# Mutating an antibody Fv against Immunity protein 53

The target is Immunity protein 53: MDQALYSEVTLKYLIQNHIEFSENVDFKEDKSFECSVKSMSGNRFLWISTYDLEITIGFENSEKECDWHFHIGSSGGNNQHEELKELTKELNKILSNEQVFILENDKYIPFDKNERSAVKENKKLFVWGEI

The starting Fv, numbered sequentially along each chain, is: VH: QVQLVQSGAEVKKPGASVKVSCRASGYNFTKDIISWVRQAPGQGLEWMGWIHPKTGITDYSQKLQGRVTMTTDTSTNTVYMELRTLQSDDTAVYYCARIPIPDPGSSPEERMMVWGQGTTVTVSS VL: DVVMTQSPLSLPVTLGQPASISCRSSQSLLRAEGYNSLNWFQQGPGQSPRRLIYKASNRDSGVPDRFSGSGSGTDFTLKISRVEAEDVGVYYCMQSIKLPLTFGGGTKVEIK

Predicted structure:
Amino acid sequence: MDQALYSEVTLKYLIQNHIEFSENVDFKEDKSFECSVKSMSGNRFLWISTYDLEITIGFENSEKECDWHFHIGSSGGNNQHEELKELTKELNKILSNEQVFILENDKYIPFDKNERSAVKENKKLFVWGEI
Amino acid sequence: QVQLVQSGAEVKKPGASVKVSCRASGYNFTKDIISWVRQAPGQGLEWMGWIHPKTGITDYSQKLQGRVTMTTDTSTNTVYMELRTLQSDDTAVYYCARIPIPDPGSSPEERMMVWGQGTTVTVSS
Amino acid sequence: DVVMTQSPLSLPVTLGQPASISCRSSQSLLRAEGYNSLNWFQQGPGQSPRRLIYKASNRDSGVPDRFSGSGSGTDFTLKISRVEAEDVGVYYCMQSIKLPLTFGGGTKVEIK
């Protein structure tokens, strides 16, 4: 699957399932794209990229400084349907405020609320809707 | 100043094709999809599909798949919608529109909706 | 496809009195983020549609505060607190939770 087709299939699926990503879709010279949605405060963007036949999601600020990112697919795009199902699962966790974040050094970092160490430290936890 | 300007009214016979143009002015055409929506006389609105103007990527309503083609000409900031094999029930006003889907942090500018003035297509024998 | 049902189809109102329009969807419009992907449009005679309300209850820019939206899930209402002559036209709800985008059948508001 070439980069242009990988990006097209990803974009169509993304818009069908998360129509808010239909705006701010930026295609690059290599035919990958980036798109994003803005947090409530406007301080962060939840962005998605198809660079190098791989779906990546993460947080950036307005200066494109990354809080975190995580890769869903492998280079090569061989299991794109499964990648898209996983993308939807992760987006729903974030957008439904199920995914929790800890703010450390001005970065919102994904946090598994079942981890004992962070609970013991009484660190402030955030969800997407509070960011 | 932000506008979508469409081509003029058309009268067609059954079996013909129609191609409607939609030219953007006063805003950046490259990052937002454009939808096409039609409205039959005395009826409601029906979404036809979308096109990403920079790349020409499209997705069409299942009802119209196979009969509709949307294209783009980035040099003139224009998108086109062509509907083939016209029948009388394709008689409608056809609109191009930027229909933003605001997220919680959207600014007023990012939420701005723009509709073309509409193009009347009449299909009669 | 998500089916949108509006009532009433015709709504004659007295100038200065309230109006209420109902919209029901065949499936929930409540998004994972906790807001509803429901929009209200107004279309005056011979005009393109104009959005009034997004996210079920948010007024779009330049929309008078006499317009308000409410509801969640599958049941939604548009209210006009005091109808003015310029409010004449057809009102549509539209869901934006999934493609294809679908509209209600419309409610024609007239001054009686």

All structures and outcomes here are computed rather than measured, and real binding may differ.

## Round 1: VH I33G

VH I33, in CDR-H1, packs against target S22. Are the I33G variant and the starting baseline predicted to bind about equally?

No, the variant is predicted to bind far worse. The model cannot place it on the target with confidence, which suggests that the site needs a side chain here.

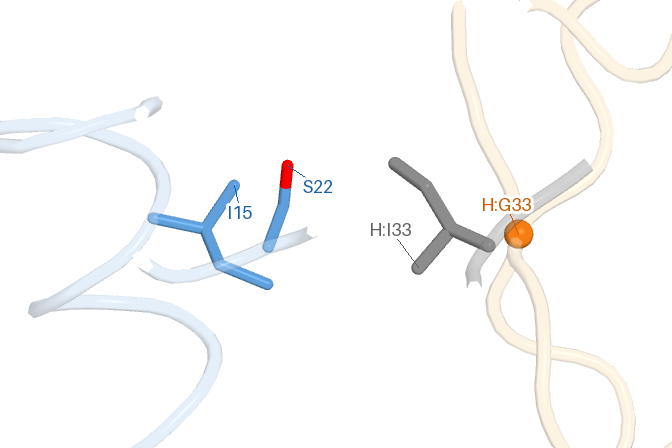
VH I33G near target I15 and S22, with the old side chain gray, the new one orange and target residues blue. Dashes in these pictures mark polar contacts in a single prediction; the description keeps to bonds found in a majority of the models.

## Round 2: VH I101V

VH I101, in CDR-H3, touches target I19 and E20, and its backbone hydrogen-bonds to E23. Is I101V predicted to enhance affinity, reduce it or leave it unchanged?

It enhances predicted affinity and joins the baseline. Valine keeps only the E20 contact, while VH I33 and W50 reach target I15 and Q16, respectively. The smaller side chain may let these neighbors settle against the target's helix.

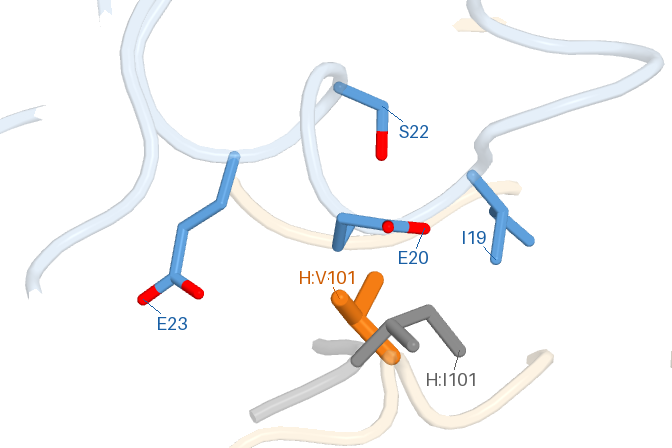
VH I101V with target I19, E20, S22 and E23.

## Round 3: VH D32Y

In the baseline, VH D32 of CDR-H1 has no consistent target contact. Is the D32Y variant expected to bind worse?

No, the two are comparable in the model, so D32 stays. Tyrosine rests against target E23, but VH I33 loses target I15, and the changes may cancel.

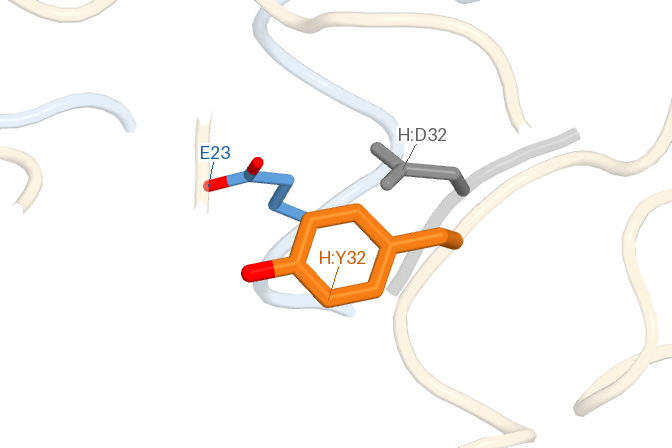
VH D32Y with target E23.

## Round 4: VH T55S

VH T55, in CDR-H2, lies against target L11 and F27. Is T55S an upgrade?

Yes, a predicted upgrade, and it is carried forward. Serine touches only F27, and the pose shifts so that VH K31 forms backbone hydrogen bonds with target N24 and V25. Removing a methyl group may make room for that pairing.

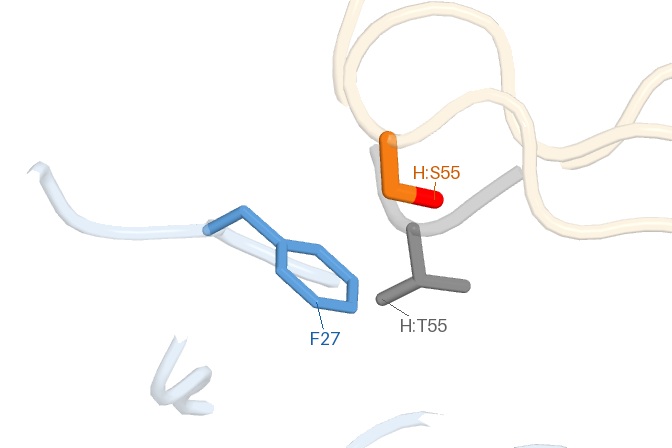
VH T55S with target F27, the old binder overlaid on the new pose.

## Round 5: VH G105H

VH G105, in CDR-H3, only grazes target K38, S39 and M40. Is there any binding benefit from G105H?

None; it is a predicted liability. Histidine contacts target K38, M40, S41 and G42, hydrogen-bonding to the M40 and G42 backbones. However, target K38 loses its hydrogen bond with VH D103 and its salt bridge with VH E110. The added bulk probably disturbs the loop's existing grip.

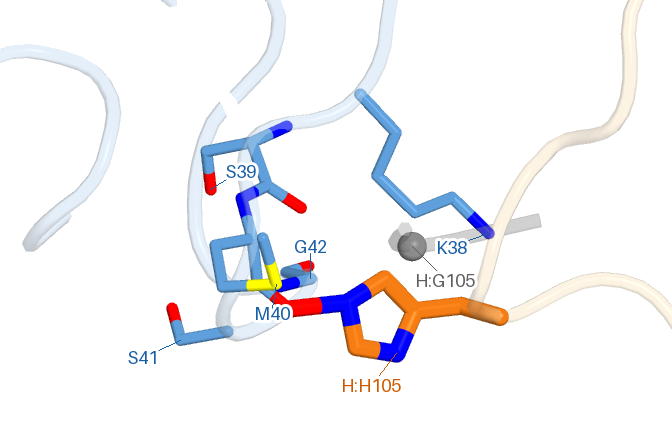
VH G105H with target K38 through G42.

## Round 6: VL L99F

VL L99, in CDR-L3, packs against target I15, Q16 and I19, with a backbone hydrogen bond to Q16. Do the L99F variant and the baseline bind about equally in the model?

No, the variant is predicted to bind far worse. Phenylalanine touches the same residues, but the pose shifts and VH K31 loses its backbone pairing with target N24 and V25. The ring may be too large to sit against this helix without displacing the Fv.

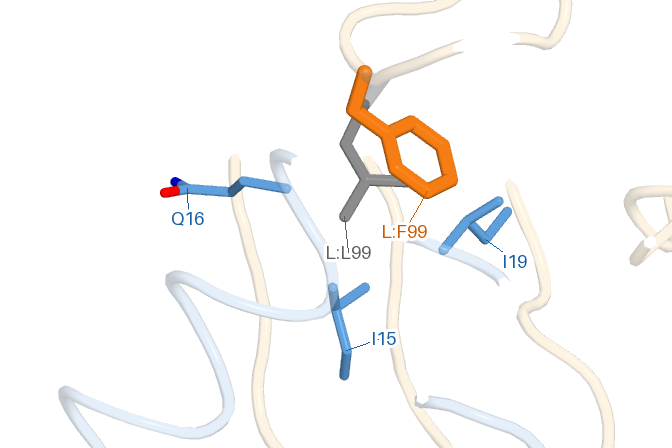
VL L99F with target I15, Q16 and I19.

## Round 7: VH H52L

VH H52, in CDR-H2, touches target V25 and F27 and hydrogen-bonds to the V25 backbone. Does H52L enhance, reduce or preserve affinity?

It sharply reduces predicted affinity. Leucine keeps both packing contacts but cannot make the hydrogen bond. VH W50 and I57 also lose target L11, and VH K54 loses its bond to the F27 backbone, so leucine's shape may unsettle the loop.

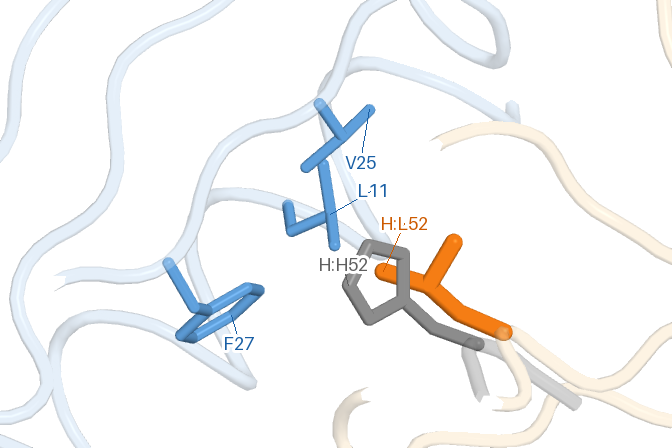
VH H52L with target L11, V25 and F27.

## Round 8: VH H52V

H52V puts valine in place of the same histidine that holds target V25 and F27. Is this variant worse at binding than the baseline?

No, they are predicted to be comparable, and H52 stays. Valine touches only F27, while VH R111 gains a salt bridge with target E23 that may offset the losses. Valine also lacks the hydrogen bond, so that loss alone cannot explain the leucine result.

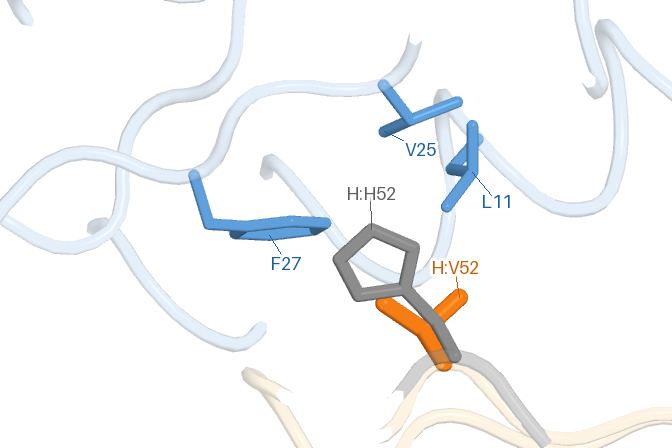
VH H52V with target L11, V25 and F27.

## Round 9: VH P104K

VH P104, in CDR-H3, rests on target M40. Is P104K an upgrade?

No, it is a large predicted downgrade. Lysine touches target K38, S39 and M40 and hydrogen-bonds to the K38 backbone, but the pose shifts and VH K31 loses its pairing with target N24 and V25. Proline's rigidity probably helps hold the loop in shape.

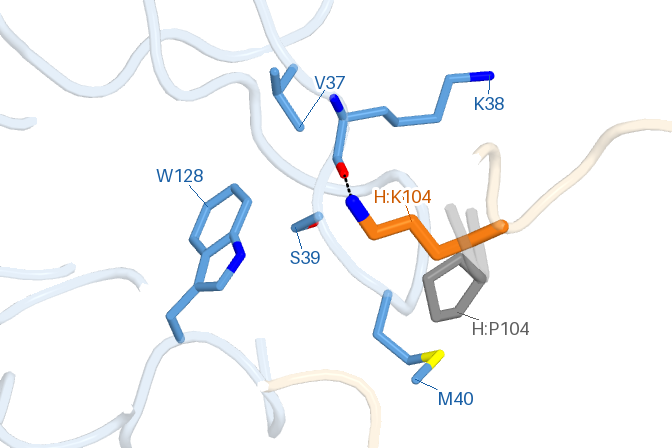
VH P104K with target V37 through M40 and W128.

## Round 10: VL L99G

L99G removes the VL side chain that lies against target I15, Q16 and I19. Does it bring any binding benefit?

Yes, a predicted benefit, and it enters the baseline. Glycine loses the packing but makes a backbone-to-backbone hydrogen bond with Q16, and VH R111 gains bonds to the backbones of target E20 and S36. Together with L99F, this suggests that clearance matters more here than hydrophobic contact.

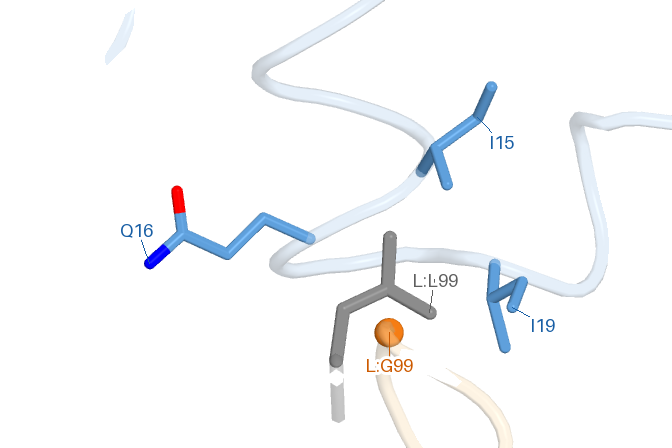
VL L99G with target I15, Q16 and I19.

## Round 11: VL L101R

VL L101, in CDR-L3, packs against target I19. Is it true that the L101R variant and the baseline bind about equally?

No, the variant is expected to bind far worse. Arginine only brushes target Q16, the pose shifts, and VH K31 lets go of target N24 and V25. A long, charged side chain is probably a poor partner for the nonpolar I19.

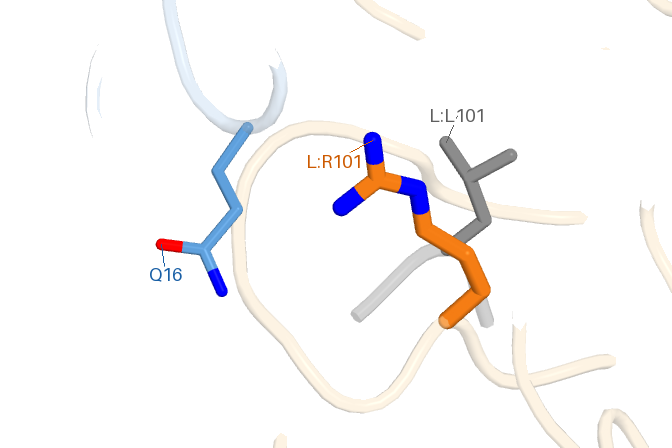
VL L101R with target Q16, the old binder overlaid on the new pose.

## Round 12: VH W50Q

VH W50, in CDR-H2, covers target L11, K12 and I15. Is W50Q affinity-enhancing, affinity-reducing or neutral?

It is strongly affinity-reducing in the model. Glutamine hardly reaches I15, and the Fv shifts, again pulling VH K31 off target N24 and V25. A smaller, polar side chain apparently cannot replace the broad ring on this helix face.

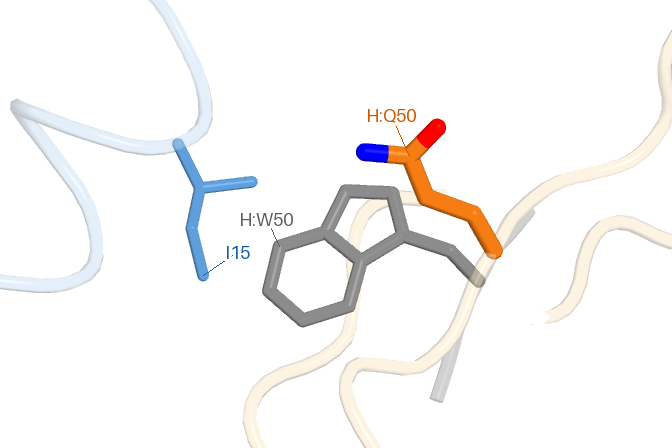
VH W50Q with target I15, the old binder overlaid on the new pose.

## Round 13: VH E110L

VH E110, in CDR-H3, forms a salt bridge with target K38. Does the E110L variant bind worse than the baseline?

Yes, it is predicted to bind worse. Leucine finds no lasting contact, and neighboring VH R111 loses its bonds to the target E20 and S36 backbones. The charge pair likely helps anchor this stretch of the loop.

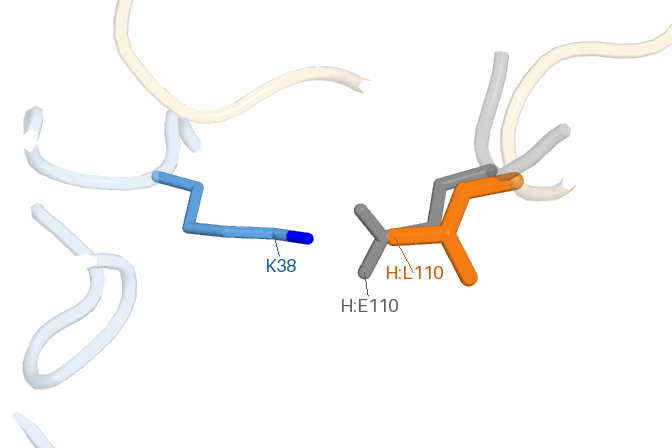
VH E110L with target K38.

## Round 14: VH G105H

In the current baseline, which includes VL L99G, VH G105 makes a backbone-to-backbone hydrogen bond with target K38. Is G105H an upgrade in this setting?

No, it is a large predicted downgrade. Histidine packs against target K38, S39, M40 and W128, but the backbone bond disappears and VH R111 loses target E20, E23 and S36. In both backgrounds, the extra contacts seem to come at the expense of the loop's fit.

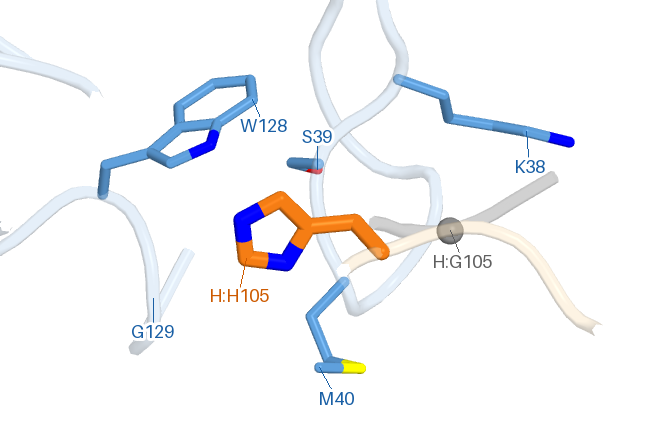
VH G105H with target K38, S39, M40, W128 and G129.

## Round 15: VL R31K

VL R31, in CDR-L1, forms a salt bridge with target E20. Is there any benefit from R31K?

None; it is predicted to weaken binding, so R31 stays. Lysine keeps the salt bridge, and the contacts do not explain the decline.

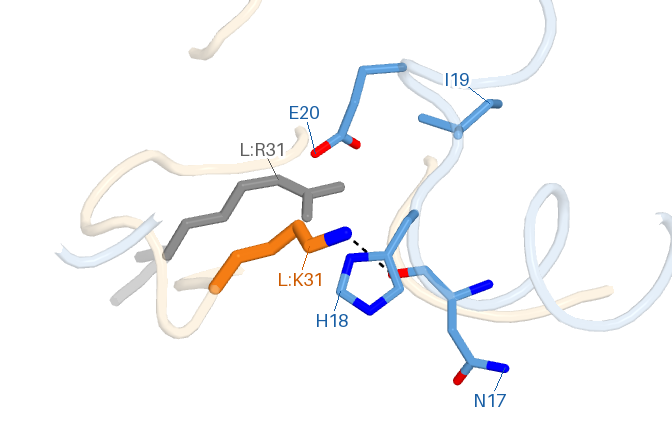
VL R31K with target N17 through E20, the old binder overlaid on the new pose.

## The best design

The best design combines VH T55S/I101V with VL L99G and is predicted to bind far better than the starting Fv, with a confidently modelled interface: VH: QVQLVQSGAEVKKPGASVKVSCRASGYNFTKDIISWVRQAPGQGLEWMGWIHPKSGITDYSQKLQGRVTMTTDTSTNTVYMELRTLQSDDTAVYYCARIPVPDPGSSPEERMMVWGQGTTVTVSS VL: DVVMTQSPLSLPVTLGQPASISCRSSQSLLRAEGYNSLNWFQQGPGQSPRRLIYKASNRDSGVPDRFSGSGSGTDFTLKISRVEAEDVGVYYCMQSIKGPLTFGGGTKVEIK

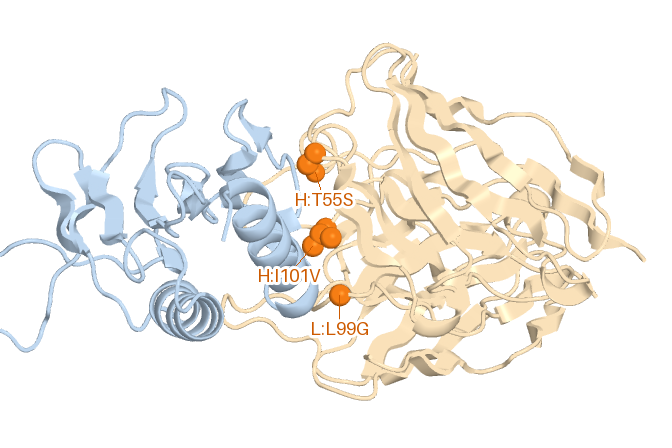
The final complex, with the target pale blue, the Fv pale orange and the mutated side chains as orange spheres.

## What the predictions favor

Along the target helix from L11 to I19, the predictions favor hydrophobic cover: a broad aromatic at VH W50 and aliphatic side chains at VH I33 and VL L101. Smaller residues do better at VH 55 (serine), VH 101 (valine) and VL 99 (glycine).

Target V25 and F27 offer backbone hydrogen bonds to VH K31, H52 and K54, though valine is tolerated at VH 52. Around target K38 and M40, the model prefers proline at VH 104, glycine at VH 105 and an acidic partner for K38 at VH 110. Target E20 is better served by arginine than lysine at VL 31.

The changes to avoid are stripping or adding polarity to the hydrophobic cover, placing leucine at VH 52, and adding bulk at VL 99 or VH 104 and 105. New contacts made by one side chain are no gain if the rest of the interface loosens to accommodate them.